# A Three-Helix Minibinder on a Carboxypeptidase Regulatory-Like Domain, Edit by Edit

## The target and its site

The target is a carboxypeptidase regulatory-like domain-containing protein from Lacipirellulaceae, a family of bacteria. The chain shown may be one domain of it. The binder is an 86-residue helical minibinder. Every structure and every binding outcome described here is computed, not measured.

Target sequence: MAVLCLACTLAVGCGFGSSNTARVTGTVTIGGKPIPDDASALITISPASGGEVKPATAPINSGKYEAPNAPTGPVNVTFQITRPVGPKQFSERTGQEYQKQKDLVPSQRSTGIAATITGENPTLDFDL

Starting binder sequence: NLISKEEADELEDEYMSGMFEKVRNPEKVTIEEAKKALEELDILEEEFKRIEDPELRKKKLRKVSEMRRLIESVLEKKEAEAAASQ

This is the structural model for those sequences.
Amino acid sequence: MAVLCLACTLAVGCGFGSSNTARVTGTVTIGGKPIPDDASALITISPASGGEVKPATAPINSGKYEAPNAPTGPVNVTFQITRPVGPKQFSERTGQEYQKQKDLVPSQRSTGIAATITGENPTLDFDL
Amino acid sequence: NLISKEEADELEDEYMSGMFEKVRNPEKVTIEEAKKALEELDILEEEFKRIEDPELRKKKLRKVSEMRRLIESVLEKKEAEAAASQ
């Protein structure tokens, strides 16, 4: 009696990100130019539909970002990019020093950019 | 009282400019600093609800929500690390 061994086929079956997330990387520029070195920059990737899938947020360092658990499918991508202008001031409200900030995100991009995330490790580049 | 764009921009700078450093360097943030940041975001949110221009109000409230999410994530991680070390 030949017993067909099923164990030979059990080594197959990679667990992809079977959830609604992906590792997204890419670059961000403003008007085709690098983000200034003194700017603070964040990218947020949110599901376009309301749902329980969590948004992913990452810093943008030297124009590059990695969002390891971004939602897949239709998304809205928002940016918070500011640079300090003017002298350091003291806030009595917060008890901390601060500087006035200049928003570098063009107004037409301020509500976000629609995109679709597919695949396991997509690259998405943005020019704001 | 409603607040103007200029007042809203100043409040944003006062409350949020230092929070970017916290979210970029979460390893340097204490639990107390994260909790204080969340309290400050609550205050800022109430101020932003009084923004006169509805489109600006929506934009500013979204920025608060995004920053709150980041600070909450930092706090949750720090609290889990503290609990695991006991």
């Amino acid at each position: 009696m030949a017993v067909l061994c099923l164990a030979c086929t059990l080594a197959v079956g990679c667990g992809f990100g079977s959830s609604n997330t992906a590792r997204v990387t890419g670059t961000v520029t403003i008007g085709g130019k690098p983000i200034p070195d003194d700017a603070s920059a964040l990218i947020t990737i949110s599901p376009a539909s309301g749902g329980e899938v969590k948004p992913a947020t990452a810093p943008i360092n030297s124009g590059k970002y990695e969002a390891p658990n971004a939602p897949t499918g239709p998304v809205n991508v928002t940016f918070q990019i500011t640079r300090p202008v003017g002298p350091k001031q003291f806030s009595e409200r917060t008890g901390q020093e601060y500087q006035k900030q200049k928003d570098l995100v063009p107004s037409q991009r301020s509500t976000g950019i629609a995109a679709t995330i597919t695949g396991e490790n997509p690259t998405l580049d943005f020019d704001l | 009282n409603l607040i103007s764009k200029e007042e809203a921009d100043e409040l944003e700078d006062e409350y949020m400019s230092g929070m970017f450093e916290k979210v970029r360097n979460p390893e340097k943030v204490t639990i107390e600093e994260a909790k204080k940041a969340l309290e400050e975001l609550d205050i800022l949110e109430e101020e932003f609800k009084r923004i006169e221009d509805p489109e600006l109000r929506k934009k500013k409230l979204r920025k608060v929500s995004e920053m709150r999410r980041l600070i909450e994530s930092v706090l949750e991680k720090k609290e889990a690390e503290a609990a695991a070390s006991q």

The site is built mostly from strands and loops. One part holds the target's S91, R93, T94, Q96, Y98, K100 and Q101: two positive charges, an aromatic ring and several polar groups. The binder's helix 1 lies here, with E10, D13 and E14 among its contacts. The other part holds the target's L42, T44, T57, T78 and Q80, a mix of oily and polar surface, where the binder's helix 3 places R62, K63, E66 and L70. Each step below tries its edits on the baseline, the best design so far.

## Step 1: L70K

L70 sits on the binder's helix 3, where its oily side chain packs against the target's T57. The edit puts a long, positively charged lysine there.

Predicted result of L70K: a much worse binder. The baseline stays as it is. The model offers no reliable placement for K70, so its new contacts are unknown. A plausible reason is that a charged group is a poor substitute for an oily one here.

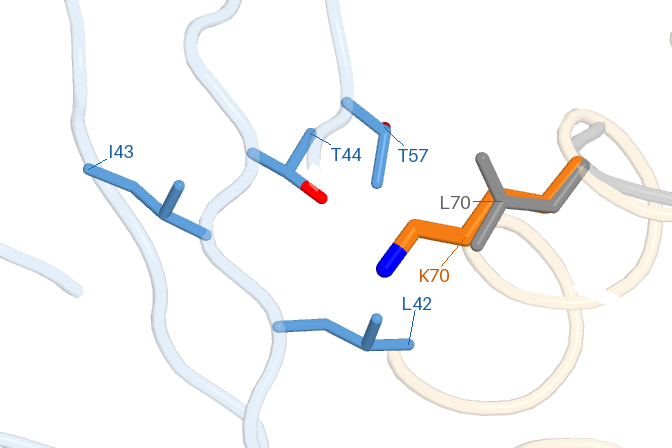
Close-up of L70K laid onto the earlier design's pose, with the old side chain gray, the new one orange and the target's L42, I43, T44 and T57 blue. Each close-up shows one of several predicted models, with close polar atoms joined by dashes; the discussion ignores those that don't recur across predictions.

## Step 2: E14D, S17A, E66Y

On helix 1, E14 forms a salt bridge with the target's R93, hydrogen-bonds to S91 and packs on S91, R93 and Y98, while S17 packs on Q101. On helix 3, E66 packs on T44 and hydrogen-bonds to T78 and Q80. The edits shorten the acid, trim the serine and make E66 aromatic.

The E14D, S17A, E66Y form of the binder is predicted to grip the target about as tightly. The baseline is kept. D14 retains the salt bridge to R93 and the hydrogen bond to S91, A17 packs on Y98, and Y66 gives up its hydrogen bonds but packs on T44, P55 and T57. The gains and losses probably offset one another.

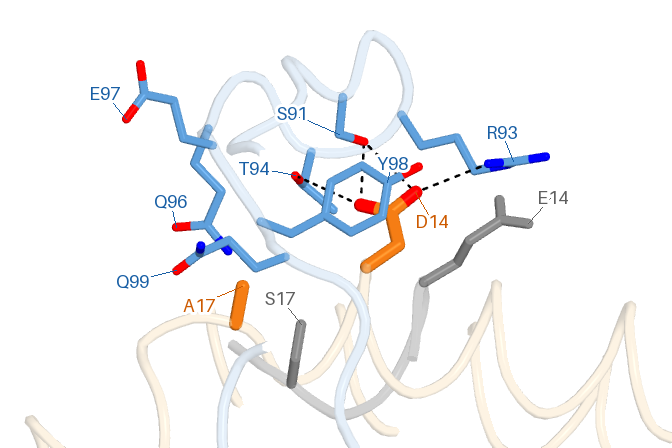
Close-up of E14D and S17A, with the target's S91, R93, T94, Q96, E97, Y98 and Q99.

## Step 3: M16W, R62Q, L70K

M16, on helix 1, makes only slight contact with the target's Q80. R62, on helix 3, packs on T78 and hydrogen-bonds to the backbone of S110. L70 packs on T57. The edits bring in a bulky aromatic, a neutral amide and a lysine.

Predicted summary for M16W, R62Q, L70K: a large setback. None of the edits is carried forward. The binder shifts on the target, and none of the three new side chains holds a lasting contact. L70K is also strongly unfavorable alone, so it may account for much of this, but the shares of M16W and R62Q cannot be separated.

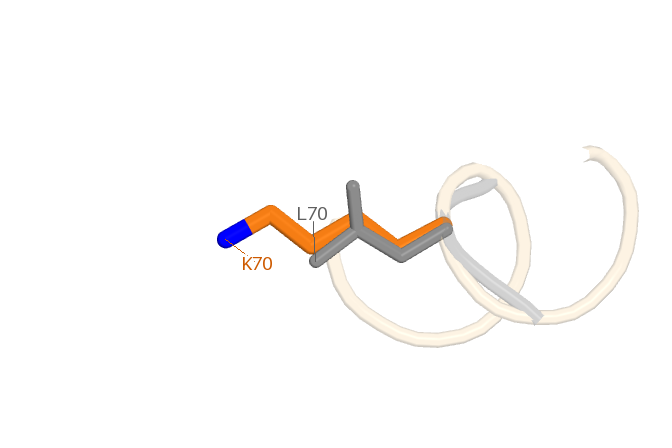
Close-up of L70K with the old binder laid onto the new pose; no target residue is close enough to be drawn.

## Step 4: E10M, E14L, Y15Q

All three positions are on helix 1. E10 hydrogen-bonds to and packs on the target's Y98 and forms a salt bridge with K100. E14 pairs with R93 and S91, and Y15 packs on R93 and T94. The edits replace two acids with oily side chains and an aromatic with an amide.

If the binder takes on E10M, E14L, Y15Q, its engagement with the target will likely be roughly preserved. The baseline does not change. M10 packs on R93 and Y98, L14 packs on T94, Q96 and Y98, and Q15 has no steady contact. The binder's E47 now forms a salt bridge with R93, which may compensate for part of the lost charge pairing.

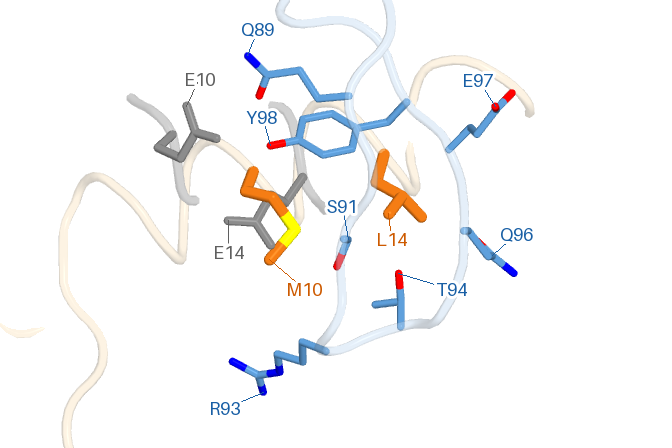
Close-up of E14L and E10M, with the target's Q89, S91, R93, T94, Q96, E97 and Y98.

## Step 5: E10Q, M16N, L70N

E10 again starts with its salt bridge to the target's K100 and its contacts with Y98, M16 with a slight touch on Q80, and L70 with packing on T57. Each becomes a neutral amide.

Mutant: E10Q, M16N, L70N; predicted classification: strongly affinity-reducing. The baseline stands. Q10 still packs on Y98 but loses the salt bridge, N16 packs on Q101, and N70 packs on L42 rather than T57. A polar amide against L42 is probably a poor match, though the three edits are not tested apart.

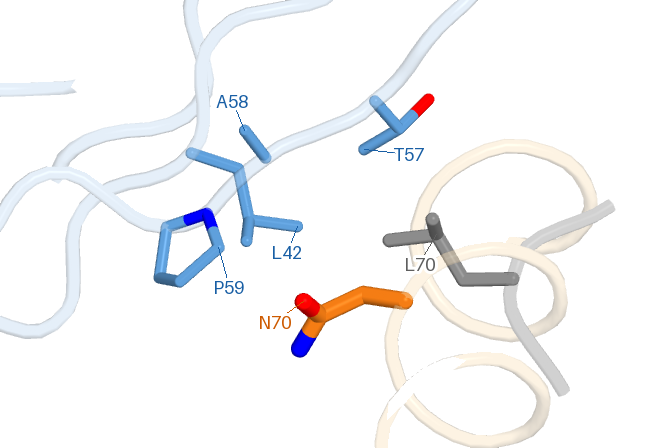
Close-up of L70N, with the target's L42, T57, A58 and P59.

## Step 6: D13L

D13, on helix 1, packs on the target's Y98, K100 and Q101 and hydrogen-bonds to the backbone of Q101. Leucine is similar in size but has no charge and no polar group.

Predicted result of D13L: a worse binder. D13 remains in the baseline. L13 packs on the same three residues, but the hydrogen bond is gone. With packing retained, the lost polar contact and the lost negative charge near K100 are the likely cost.

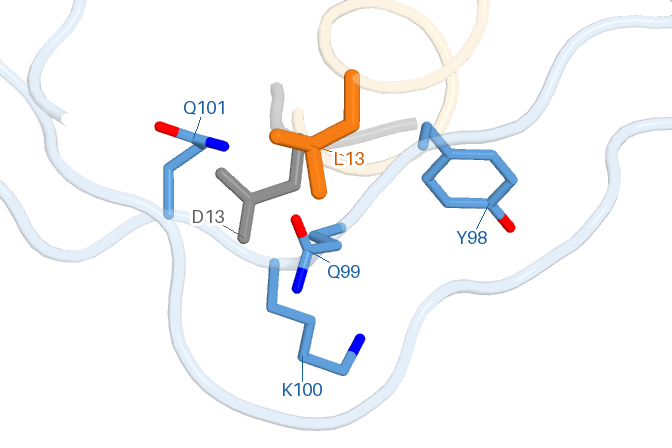
Close-up of D13L, with the target's Y98, Q99, K100 and Q101.

## Step 7: Y15N, E40A, E66I

Y15 packs on the target's R93 and T94. E40, on helix 2, packs on T94. E66 packs on T44 and hydrogen-bonds to T78 and Q80. The edits shrink the first two side chains and make the third oily.

The Y15N, E40A, E66I form of the binder is predicted to grip the target less tightly. The baseline is unchanged. N15 only grazes T94, A40 has no steady contact, and I66 packs on T57 without the hydrogen bonds. Contact is lost at each position, so no single edit can be blamed.

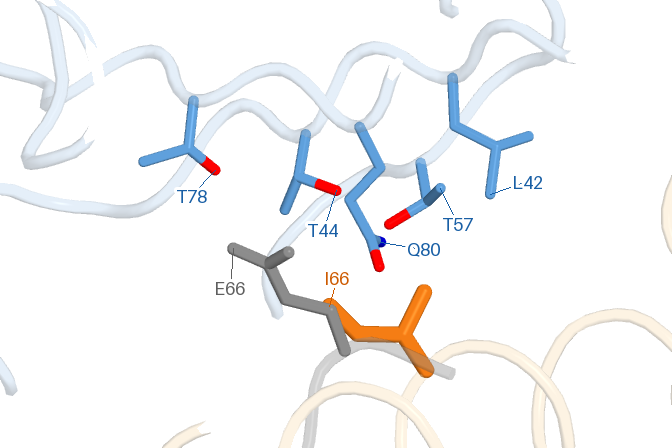
Close-up of E66I, with the target's L42, T44, T57, T78 and Q80.

## Step 8: E14Y

E14 is tested alone here. Its salt bridge to the target's R93 and its hydrogen bond to S91 are exchanged for whatever a large aromatic ring can offer.

Predicted summary for E14Y: a roughly neutral change. The baseline keeps E14. Y14 packs on T94, Q96 and Y98, while the binder's E7 forms a salt bridge with R93 and E10 hydrogen-bonds to S91. Neighboring acids thus seem to cover the roles E14 gives up.

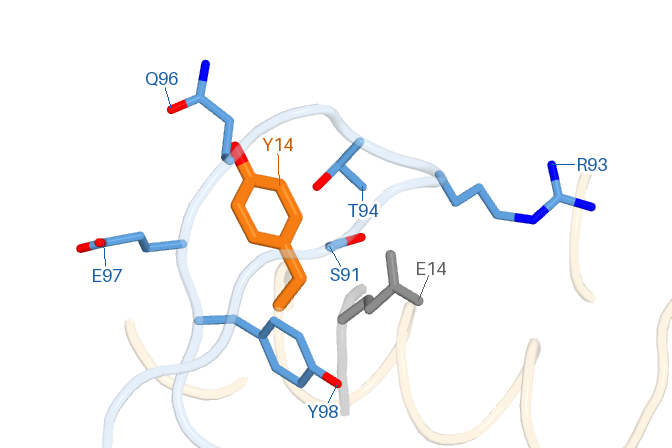
Close-up of E14Y, with the target's S91, R93, T94, Q96, E97 and Y98.

## Step 9: E10Q, E14R

The same two helix 1 acids change together. E10, paired with the target's K100, becomes neutral, and E14, paired with R93, becomes positive.

If the binder takes on E10Q, E14R, its engagement with the target will likely be badly impaired. Both acids stay in the baseline. Q10 packs on Y98 and R14 on T94, with both original salt bridges gone. Adding positive charge near R93 and K100 probably causes repulsion, although the two edits are not separated.

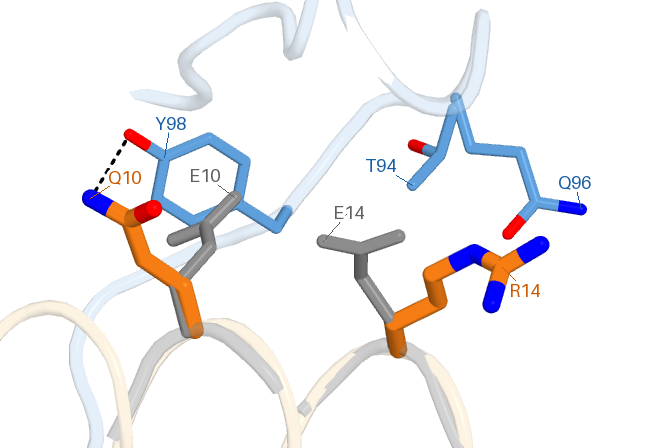
Close-up of E14R and E10Q with the old binder laid onto the new pose, and the target's T94, Q96 and Y98.

## Step 10: Y15W, E66V

Y15 packs on the target's R93 and T94, and E66 packs on T44 and hydrogen-bonds to T78 and Q80. One edit enlarges an aromatic; the other replaces an acid with a small oily group.

Mutant: Y15W, E66V; predicted classification: affinity-reducing. The baseline holds. W15 packs on the same residues as Y15, whereas V66 packs on T57 and loses both hydrogen bonds. That loss is the more visible suspect, but the pair is not split.

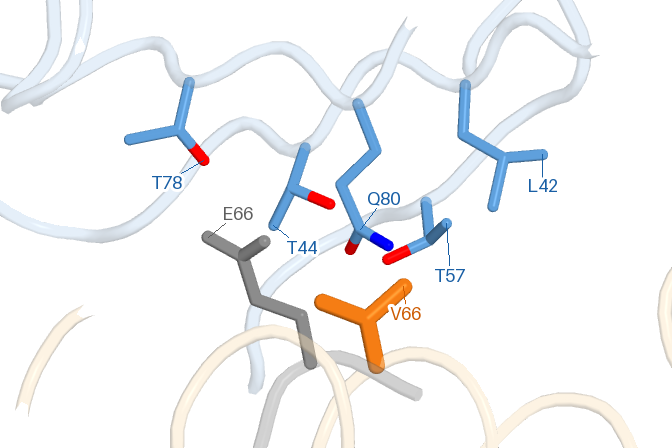
Close-up of E66V, with the target's L42, T44, T57, T78 and Q80.

## Step 11: E66K

E66 changes alone, from an acid that packs on the target's T44 and hydrogen-bonds to T78 and Q80 to a positively charged lysine.

Predicted result of E66K: a worse binder. E66 stays in the baseline. K66 still packs on T44 but makes neither hydrogen bond. Their loss is the likely reason, though some contacts by E14, K36 and E40 also disappear.

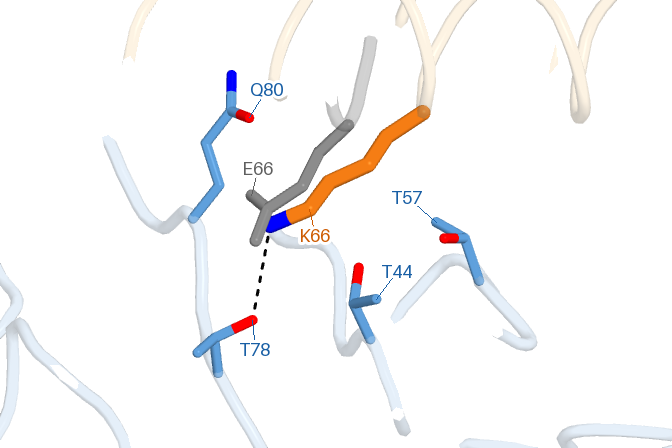
Close-up of E66K, with the target's T44, T57, T78 and Q80.

## Step 12: E14M, R62H, E66Y

E14 holds the target's R93 and S91, R62 packs on T78 and reaches the backbone of S110, and E66 bonds to T78 and Q80. They become an oily, a smaller and an aromatic side chain.

The E14M, R62H, E66Y form of the binder is predicted to grip the target less tightly. The baseline is retained. M14 packs on S91, R93 and Y98, Y66 packs on and hydrogen-bonds to T44, and H62 has no steady contact. Losing R62's contacts may matter most, but this combination cannot prove it.

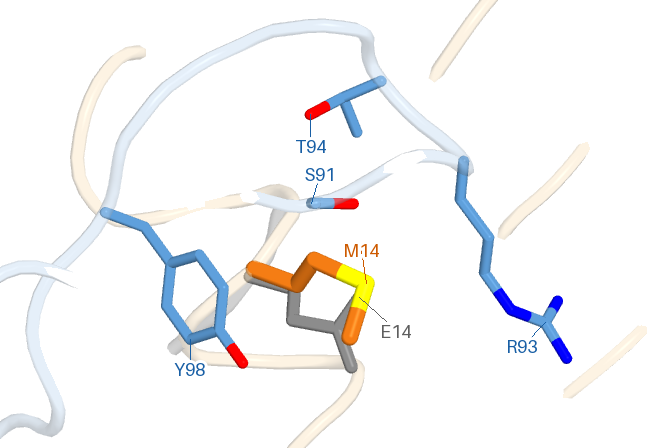
Close-up of E14M, with the target's S91, R93, T94 and Y98.

## Step 13: R24G, E66Q

R24, near the end of helix 1, hydrogen-bonds to the target's N61. E66 has its usual contacts with T44, T78 and Q80. The edits remove one side chain altogether and turn the other into its neutral amide.

Predicted summary for R24G, E66Q: a setback. Neither edit is kept. Q66 reproduces the contacts of E66, while G24 only brushes P59 and N61. Suspicion therefore falls on the missing arginine, without excluding a cost from E66Q.

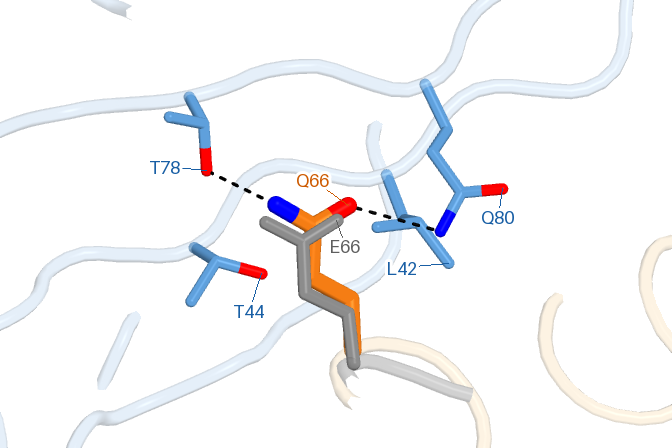
Close-up of E66Q, with the target's L42, T44, T78 and Q80.

## Step 14: K59Q, R62M, E66M

These helix 3 residues all touch the target: K59 through a salt bridge with D103, R62 through T78 and the backbone of S110, and E66 through T44, T78 and Q80. All three lose their charge.

If the binder takes on K59Q, R62M, E66M, its engagement with the target will likely be impaired. The baseline remains. Q59 hydrogen-bonds to S110, M62 hardly meets T78, and M66 packs on T44 and P55. The new packing probably does not repay the lost polar contacts.

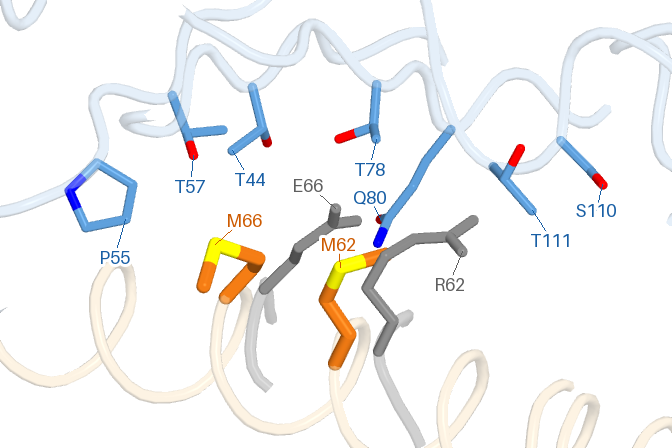
Close-up of E66M and R62M, with the target's T44, P55, T57, T78, Q80, S110 and T111.

## Step 15: G18T, S73D

G18, on helix 1, and S73, on helix 3, have no steady contact with the target. The edits add a small polar side chain and a negative charge.

Mutant: G18T, S73D; predicted classification: affinity-enhancing. Both edits enter the baseline. T18 hydrogen-bonds to Q96, while D73 still has no steady contact. The new hydrogen bond is a likely contributor, but the edits are not tested separately.

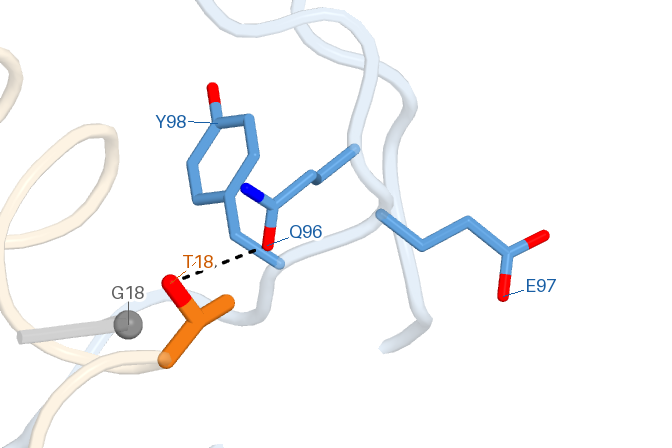
Close-up of G18T, with the target's Q96, E97 and Y98.

## Step 16: N25A, K59F, R69T

N25, in a loop, does not steadily touch the target. K59 forms a salt bridge with D103. R69, on helix 3, packs on K54 and P55 and hydrogen-bonds to T57 in the current baseline. The edits are a trim, a change from charged to aromatic, and a change from long and charged to short and polar.

Predicted result of N25A, K59F, R69T: a better binder. All three join the baseline, alongside G18T and S73D. F59 packs on S110, T69 packs on T57, and A25 makes no contact. Removing R69's positive charge from beside K54 may help, but the contacts do not single out one edit.

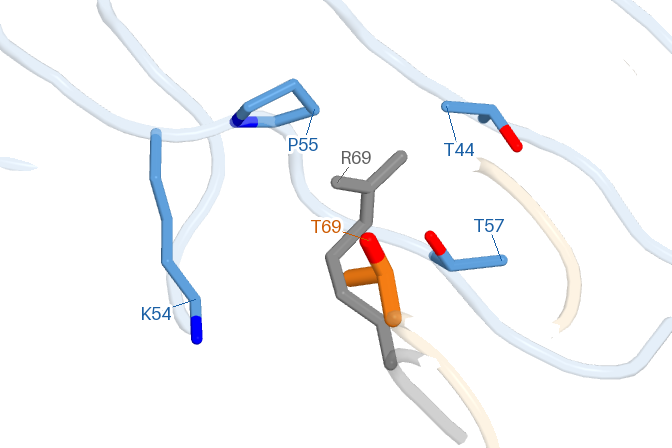
Close-up of R69T, with the target's T44, K54, P55 and T57.

## Step 17: L70F

L70 now packs on the target's T57 and A58. The edit keeps the side chain oily but makes it larger and aromatic.

The L70F form of the binder is predicted to grip the target more tightly. L70F joins the baseline. F70 packs on L42 and T57, and the binder's R24 gains packing on D38. The larger oily surface probably suits this patch better.

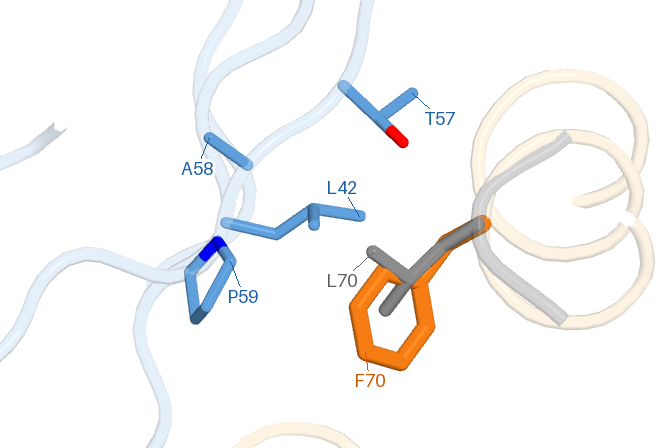
Close-up of L70F, with the target's L42, T57, A58 and P59.

## Step 18: L11A, E14V, F20W

All three lie on helix 1. L11 packs on the target's R93; E14 bonds to R93 and S91; F20 packs on S40, T82 and Q101. The edits shrink the first, make the second oily and enlarge the third.

Predicted summary for L11A, E14V, F20W: a roughly neutral change. The baseline stays as it is. A11 scarcely meets R93, V14 packs on Q96 and Y98, and W20 packs on S40, Q80 and T82. New packing may offset the losses, but the contacts do not settle it.

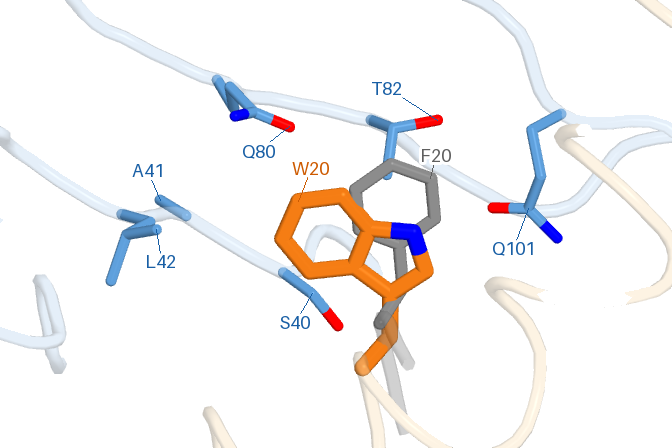
Close-up of F20W, with the target's S40, A41, L42, Q80, T82 and Q101.

## The final design

The best design carries G18T, S73D, N25A, K59F, R69T and L70F, and is predicted to bind far better than the starting binder. In its final model, D73 forms a salt bridge with the target's K54.

Final binder sequence: NLISKEEADELEDEYMSTMFEKVRAPEKVTIEEAKKALEELDILEEEFKRIEDPELRKFKLRKVSEMRTFIEDVLEKKEAEAAASQ

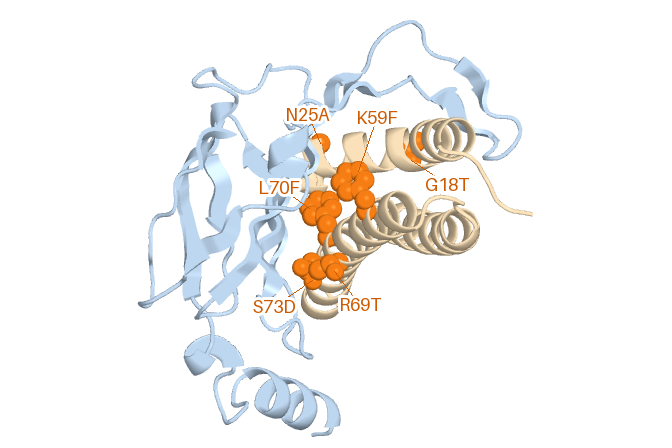
The whole final complex, with the target pale blue, the binder pale orange and the side chains that differ from the start shown as orange spheres.

## What this target wants from a binder

The predictions favor a large, oily side chain at binder position 70, against the target's L42 and T57. Phenylalanine improves on leucine, lysine alone is strongly unfavorable, and asparagine appears only in a much weaker combination.

Near the target's R93 and K100, they favor negative charge. D13 is worth keeping, since leucine fails there even with its packing intact. Position 14 is more forgiving: aspartate, leucine, tyrosine and valine all appear in roughly neutral designs. Arginine there is best avoided, though it was tried only with E10Q. Whether E10 itself is essential remains open.

At position 66, glutamate suits the target's T78 and Q80. Lysine alone is worse, and no replacement tried there appears in an improved design, although tyrosine appears in one neutral combination. R62 and R24 also look worth keeping, but their replacements were tested only alongside other edits.

Finally, the predictions favor G18T and K59F within their combinations, where they add contacts to Q96 and S110. The general pattern is to match acids to the positive patch, keep polar groups where they hydrogen-bond, and save bulky oily side chains for the patch around L42 and T57.